User: Which surface does this minibinder cover on its target, the DUF2299 domain-containing protein from Acidilobus?

Target: MGLKDDVIRWLKEEEIDSEEVPVPPGAPVEWALNATVKAPLKVMIGVQKPKTKVDRLVLSMIVKVAEQHRSALMSMSEKERAKLMNRLLSNVTSLCPSCIIVFQPQLDIPDTIVVSKVIYDDDIGPMSLGESVRTLVNEYAIIVSFFNSEVAKADQGPSTVMHM

Starting binder, 80 residues: NNYKYELLDREEYSEDDDDEDIFGDELEDEKGNKYKVYNLVKYRYKNKTTGQIFYLYIYDLKDVETDEPVMTLIVIDFED

Co-folded model of the target and the binder:
Amino acid sequence: MGLKDDVIRWLKEEEIDSEEVPVPPGAPVEWALNATVKAPLKVMIGVQKPKTKVDRLVLSMIVKVAEQHRSALMSMSEKERAKLMNRLLSNVTSLCPSCIIVFQPQLDIPDTIVVSKVIYDDDIGPMSLGESVRTLVNEYAIIVSFFNSEVAKADQGPSTVMHM
Amino acid sequence: NNYKYELLDREEYSEDDDDEDIFGDELEDEKGNKYKVYNLVKYRYKNKTTGQIFYLYIYDLKDVETDEPVMTLIVIDFED
């Protein structure tokens, strides 16, 4: 029984269904799975085995930023937008300092956000897989919650502040 | 622009480009479902702190029978 079958089984033990993704020619991937996590939000987590290394797993998720949120970011001043998006970056980084976190095309008005986590050969197992999936689900939740609350709220005028 | 990473190269390929190497063949899973790639973006990044080069490939796949988008495959690879 190979590593792919083990990963499928470990995901099922966490009640996570997975499907094999056919690997396009030329991709540097031995195999790939899409894992569907249903709670608290439906999240698709990619799990892949790179060709060029001894046992290593790469887990990835992607957020495609909704057009209304991109429009809200565009309507902000450059200073307000930078402050907001640097806060998002800080929150996402703090949850997983070892993750690869990419904002495309750039941080301040992204189209997409990719978060990837690597499990290195000695650490591959059911616990590390489960923890890594939960980390990426939490990253997804932080990003989605941020856009739904903070980006939408950025159109509100400032509140008068009473100092005590 | 990422605070940790320098984008070194970006190449985007779409089905309309008629690139047979990327878009010519159907992909089949173990259950017999058939897919085609309809978009691919390749990114090459450098970690500003460590100097390590990594690649991000984003494949968009559609179902051959319905012509509907069905999944995205994210590939991360490293240059060692």

Model: It covers target strands bearing V58, I62, I100, V102 and V114, along with a proline-rich loop from V21 to V29. The structures and binding changes are all computational predictions, not measurements.

User: Each step mutates the incumbent, the best design so far. With N1S+E30Q+D77L, would the binder hold on more firmly?

Model: No, about as firmly, by prediction. In the binder's loops, S1 gains a hydrogen bond to target N86, and Q30 removes a negative charge near target E20. In strand 5, L77 rests on target P28 as the aspartate did. Hydrogen bonds elsewhere come and go, and the starting design stays.

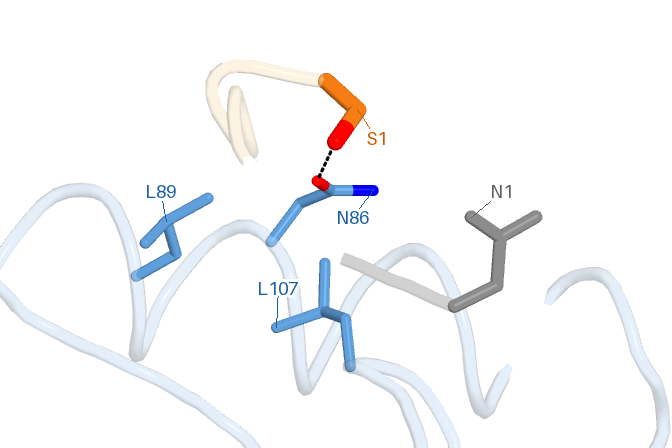
N1S near target N86, L89 and L107, with the old binder laid onto the new pose, the old side chain gray, the new orange and target residues blue. In every panel, a dashed line is a polar contact in that particular model; the text goes by what most predictions agree on, which may be fewer bonds.

User: Might N1S+Y35M be expected to bind more poorly?

Model: No; it is predicted to bind better, and becomes the incumbent. S1 has no lasting contact here, while M35 in strand 3 takes over the tyrosine's contact with target P22. Binder I74 gains a backbone hydrogen bond to target Q48. Flexible methionine may fit the proline better, but neither mutation is tested alone.

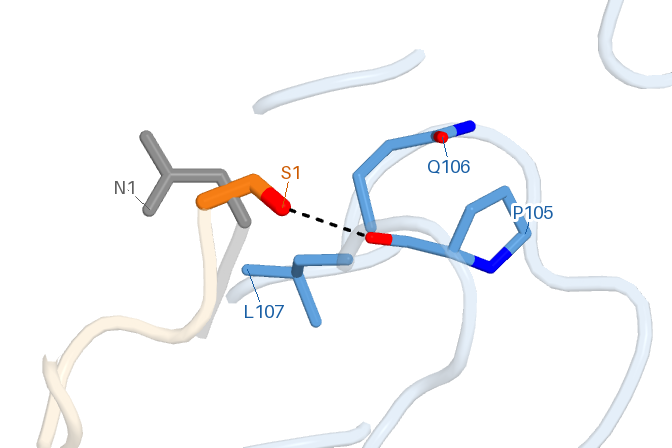
N1S with target P105, Q106 and L107.

User: Is binding better after N2L, or not?

Model: Not better; it is modelled as unchanged, so N2 stays. Leucine in this binder loop only grazes target N86 and L89, where asparagine had no steady partner, and hydrogen bonds to target I101 and Q104 disappear.

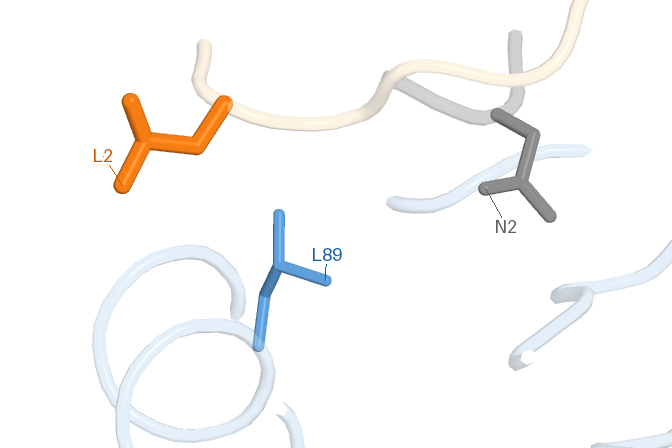
N2L beside target L89, with the old binder laid onto the new pose.

User: In which direction does Y43N push binding?

Model: Nowhere; predicted binding stays put, and Y43 remains. Asparagine in binder strand 3 keeps the hydrogen bond to target Q104 but loses the ring's packing against it, suggesting that this packing adds little.

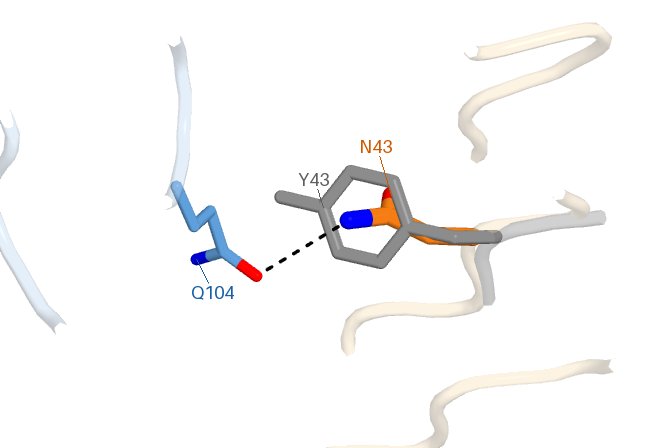
Y43N beside target Q104.

User: Does I74L compromise binding relative to the incumbent?

Model: No, it's a predicted improvement, and is carried forward. In binder strand 5, leucine keeps the backbone hydrogen bond to target Q48 and the packing against S60 and I62, while losing V114. Moving the side-chain branch away from the backbone may ease the fit, but the contacts themselves don't explain the gain.

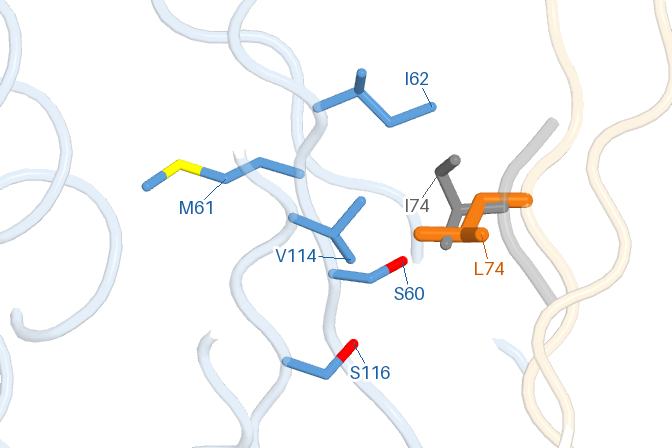
I74L among target S60, I62, V114 and S116.

User: Would K31Y+Y45R+I58R give a firmer hold?

Model: No, a looser one is predicted, so they are dropped. Binder loop position 31 still just brushes target E19, and R45 in strand 3 keeps tyrosine's contacts with target V102 and Q104. R58 in strand 4 loses isoleucine's faint touch on Q104. Placing charges near a largely hydrophobic surface may be costly, though no single mutation can be blamed.

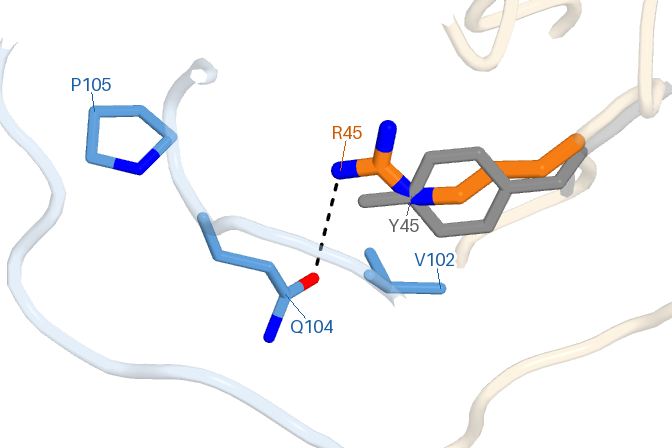
Y45R with target V102, Q104 and P105.

User: Might the Y5F variant bind more poorly?

Model: No; similar binding is expected, and the incumbent stands. Either ring in binder strand 1 lies against target I100, I101 and V102, so the hydroxyl seems dispensable.

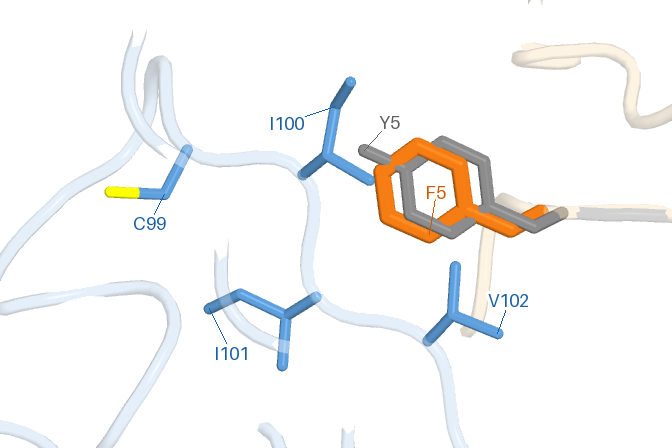
Y5F against target I100, I101 and V102.

User: Is binding better after Y3I+L27A+Y59I?

Model: It's predicted to be worse, and none is kept. Binder loop residue I3 retains target L89 but loses tyrosine's packing with V102 and F103 and its hydrogen bond to the F103 backbone. In strand 4, I59 loses target P24 and hardly reaches target A27. The binder's own A27, in strand 2, still meets target P22 through P24. The missing reach of the tyrosines is a plausible cause, though not an isolated one.

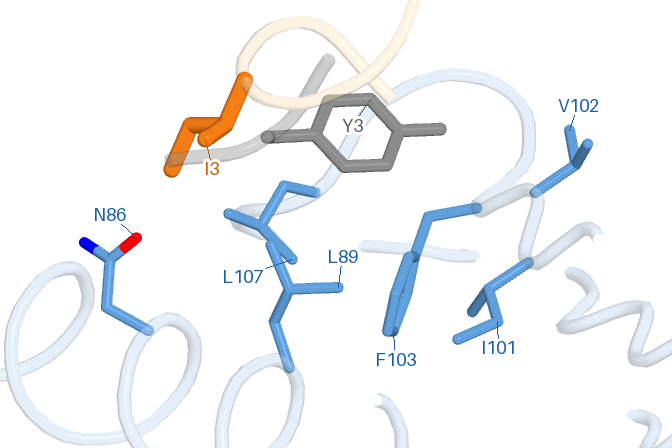
Y3I with target L89, V102 and F103.

User: Which way does K4R+D25A move binding?

Model: Neither way, as computed, so both are left behind. R4 forms hydrogen bonds to the target backbone at P97 and C99, where lysine only skimmed P97. In another binder loop, A25 sits on target P25 as aspartate did. Exposed hydrogen bonds compete with water, which may limit their value.

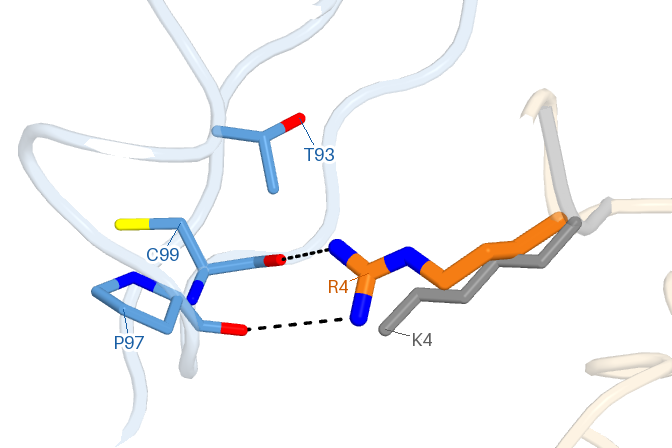
K4R near target T93, P97 and C99.

User: Does V75S compromise binding?

Model: Yes, the prediction is that it does, so V75 stays. This valine in binder strand 5 nestles against target P28 and V29, which serine scarcely reaches. A small polar side chain probably leaves that nonpolar patch poorly covered.

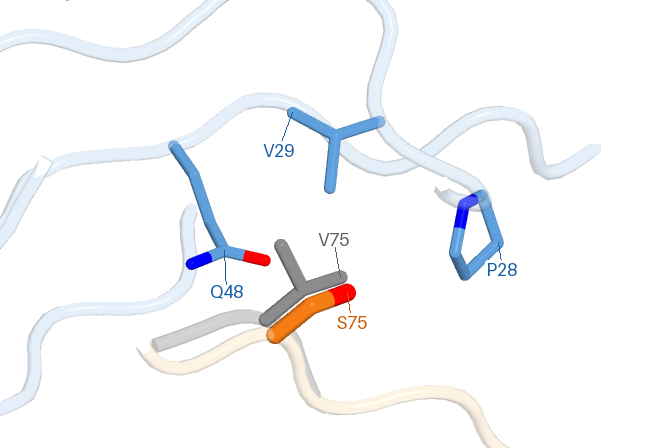
V75S with target P28, V29 and Q48.

User: Given V70A+L74P+V75I, would the binder grip more firmly?

Model: No, the modelled grip is about the same, and the incumbent stays. All lie in binder strand 5, where position 70 makes no steady contact either way. P74 keeps target I62 and the backbone bond to Q48 but loses S60, while I75 preserves the packing with target P28 and V29. Binder T72 gains a hydrogen bond to target K64, so gains and losses may cancel.

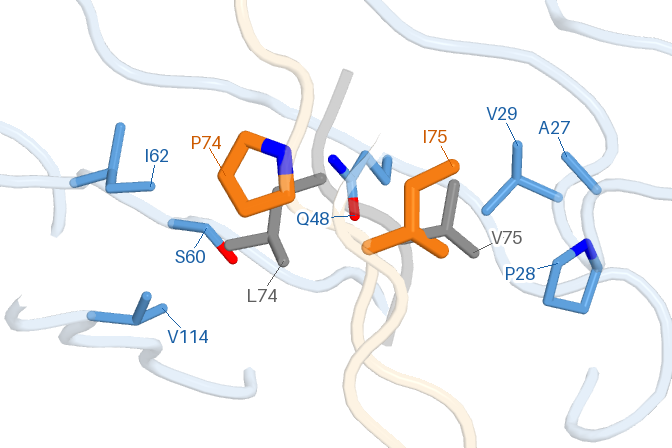
L74P+V75I with target P28, V29, Q48, S60 and I62.

User: Should we expect poorer binding from Y5F+D17S+I58F?

Model: No; better binding is expected, and this becomes the incumbent. In binder strand 4, F58 packs against target I62, Q104 and V114, where isoleucine only grazed Q104. F5 keeps the tyrosine's contacts, and loop position 17 has no steady partner before or after. Since Y5F alone makes little difference, the larger side chain at 58 is the likeliest explanation, although its effect isn't separated from that of D17S.

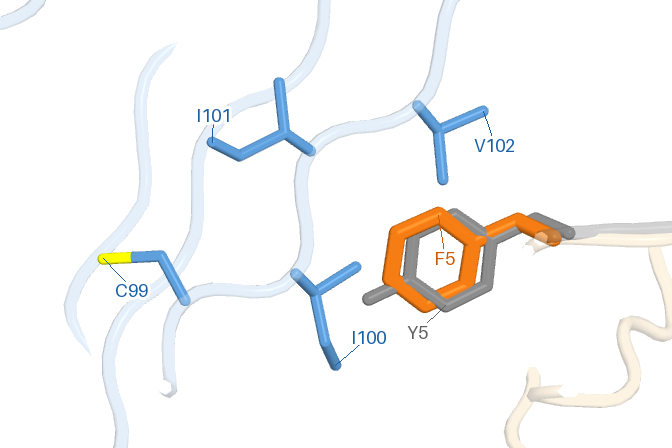
Y5F beside target C99, I100, I101 and V102.

User: Is binding better with D25H+L61Y+E65K, or not?

Model: Not better; the prediction is unchanged, as is the incumbent. H25 keeps the contact with target P25, and binder loop position 65 stays disengaged. Unlike leucine, Y61 in strand 4 reaches the target, hydrogen bonding to the P22 backbone. That may be offset by binder L73 losing target P24 and binder F78 losing target R56.

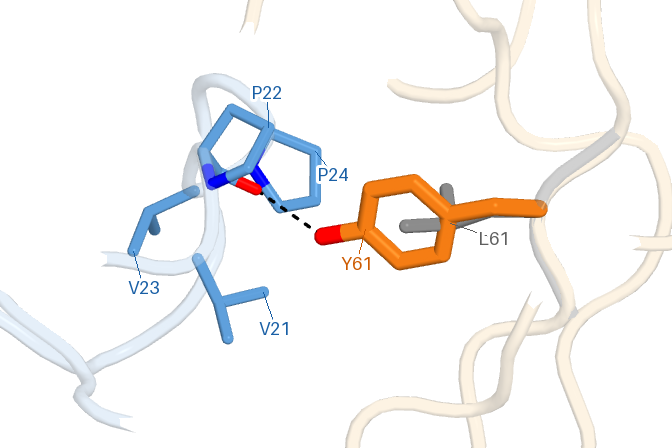
L61Y beside target V21, P22, V23 and P24.

User: Where does D25H alone push binding?

Model: Nowhere, in the model, so D25 remains. Histidine leans on target P25 just as aspartate and alanine do, suggesting a tolerant loop position.

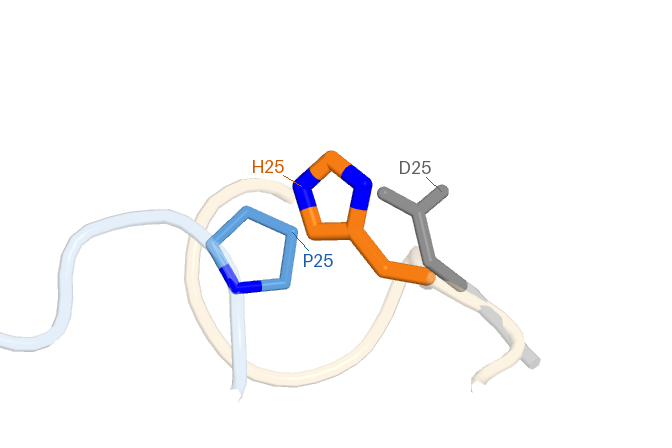
D25H beside target P25.

User: Does D25H+L61Y+D67G compromise binding?

Model: No, it is predicted to match the incumbent, which stays. H25 still meets target P25, and binder loop position 67 has no steady contact. Y61 again bonds to the target's P22 backbone while binder L73 again loses target P24, hinting at an even trade.

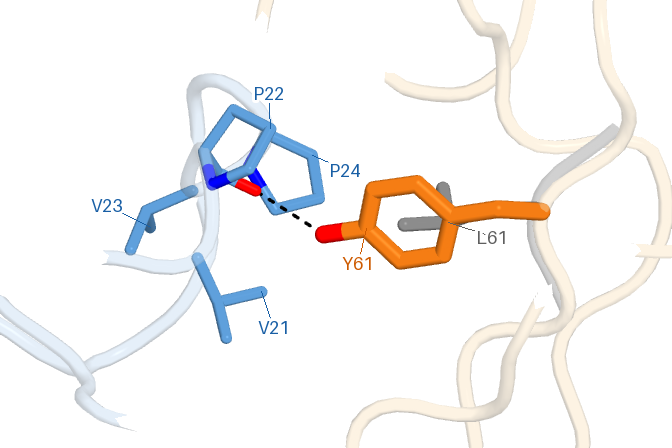
L61Y with the target stretch from V21 to P24.

User: Would the hold be firmer with just D25H+D67G?

Model: No, it is computed to be about as firm, and neither is kept. The contact with target P25 persists, and glycine, like aspartate, finds no partner at binder position 67. Neither acidic side chain appears important.

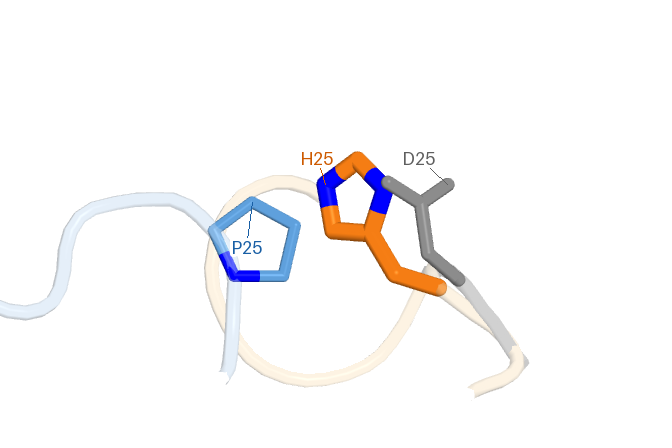
D25H against target P25.

User: Might S14D+N39L bind more poorly?

Model: Yes, poorer binding is expected, so both are dropped. Neither position, in binder strands 1 and 3 respectively, steadily contacts the target before or after. Yet binder L56 loses target V102 and V114, and binder F58 loses target Q104. The effect may be indirect, through a shift in the binder's sheet.

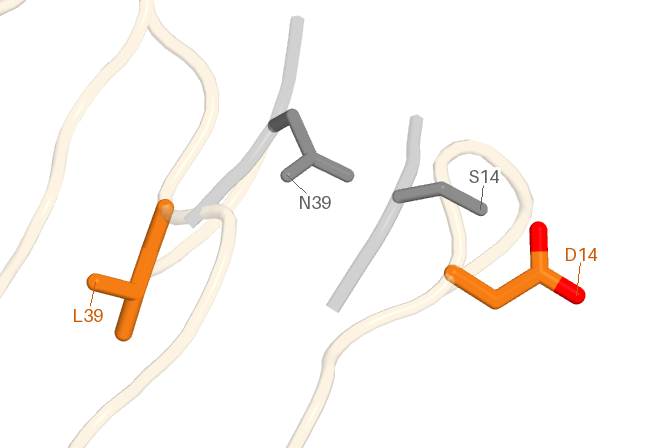
S14D+N39L, with no target residue close enough to be drawn.

User: Which design comes out best overall?

Model: The one carrying N1S+Y5F+D17S+Y35M+I58F+I74L. It is predicted to bind far better than the start, and its interface is modelled with confidence.

Final binder: SNYKFELLDREEYSEDSDDEDIFGDELEDEKGNKMKVYNLVKYRYKNKTTGQIFYLYFYDLKDVETDEPVMTLLVIDFED

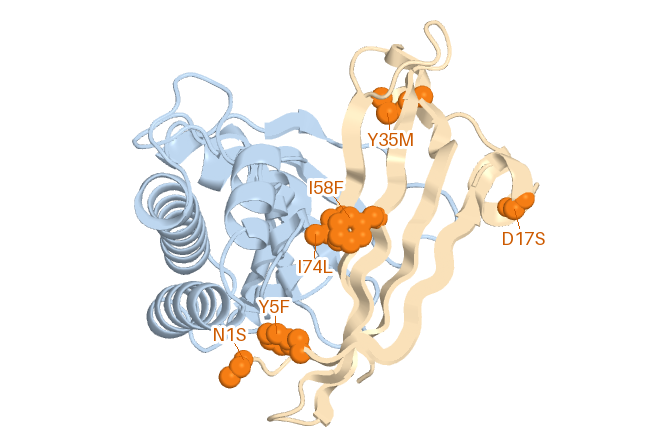
The whole final complex, with the target pale blue, the binder pale orange and side chains that differ from the start as orange spheres.

User: What does this target want from a binder?

Model: The predictions favor broad nonpolar coverage. On the target's strands, that means aromatics at binder positions 5, 45 and 54 around target V102, supported by L56, and phenylalanine at 58 reaching target I62, Q104 and V114. Leucine is preferred to isoleucine at binder position 74, whose backbone joins that of I76 in hydrogen bonding to target Q48. Binder Y3 adds packing and a hydrogen bond at target F103.

On the target's proline-rich loop, the favored design puts binder M35 against P22, binder Y59 against P24 and A27, and a branched hydrophobic residue at binder position 75 against P28 and V29.

The predictions argue against serine at binder position 75 and, less specifically, against the combinations that bring arginines to 45 and 58, remove the rings at 3 and 59, or alter strand positions 14 and 39. Extra hydrogen bonds at the rim bring no clear predicted gain, so well-fitted hydrophobic side chains look like the better investment.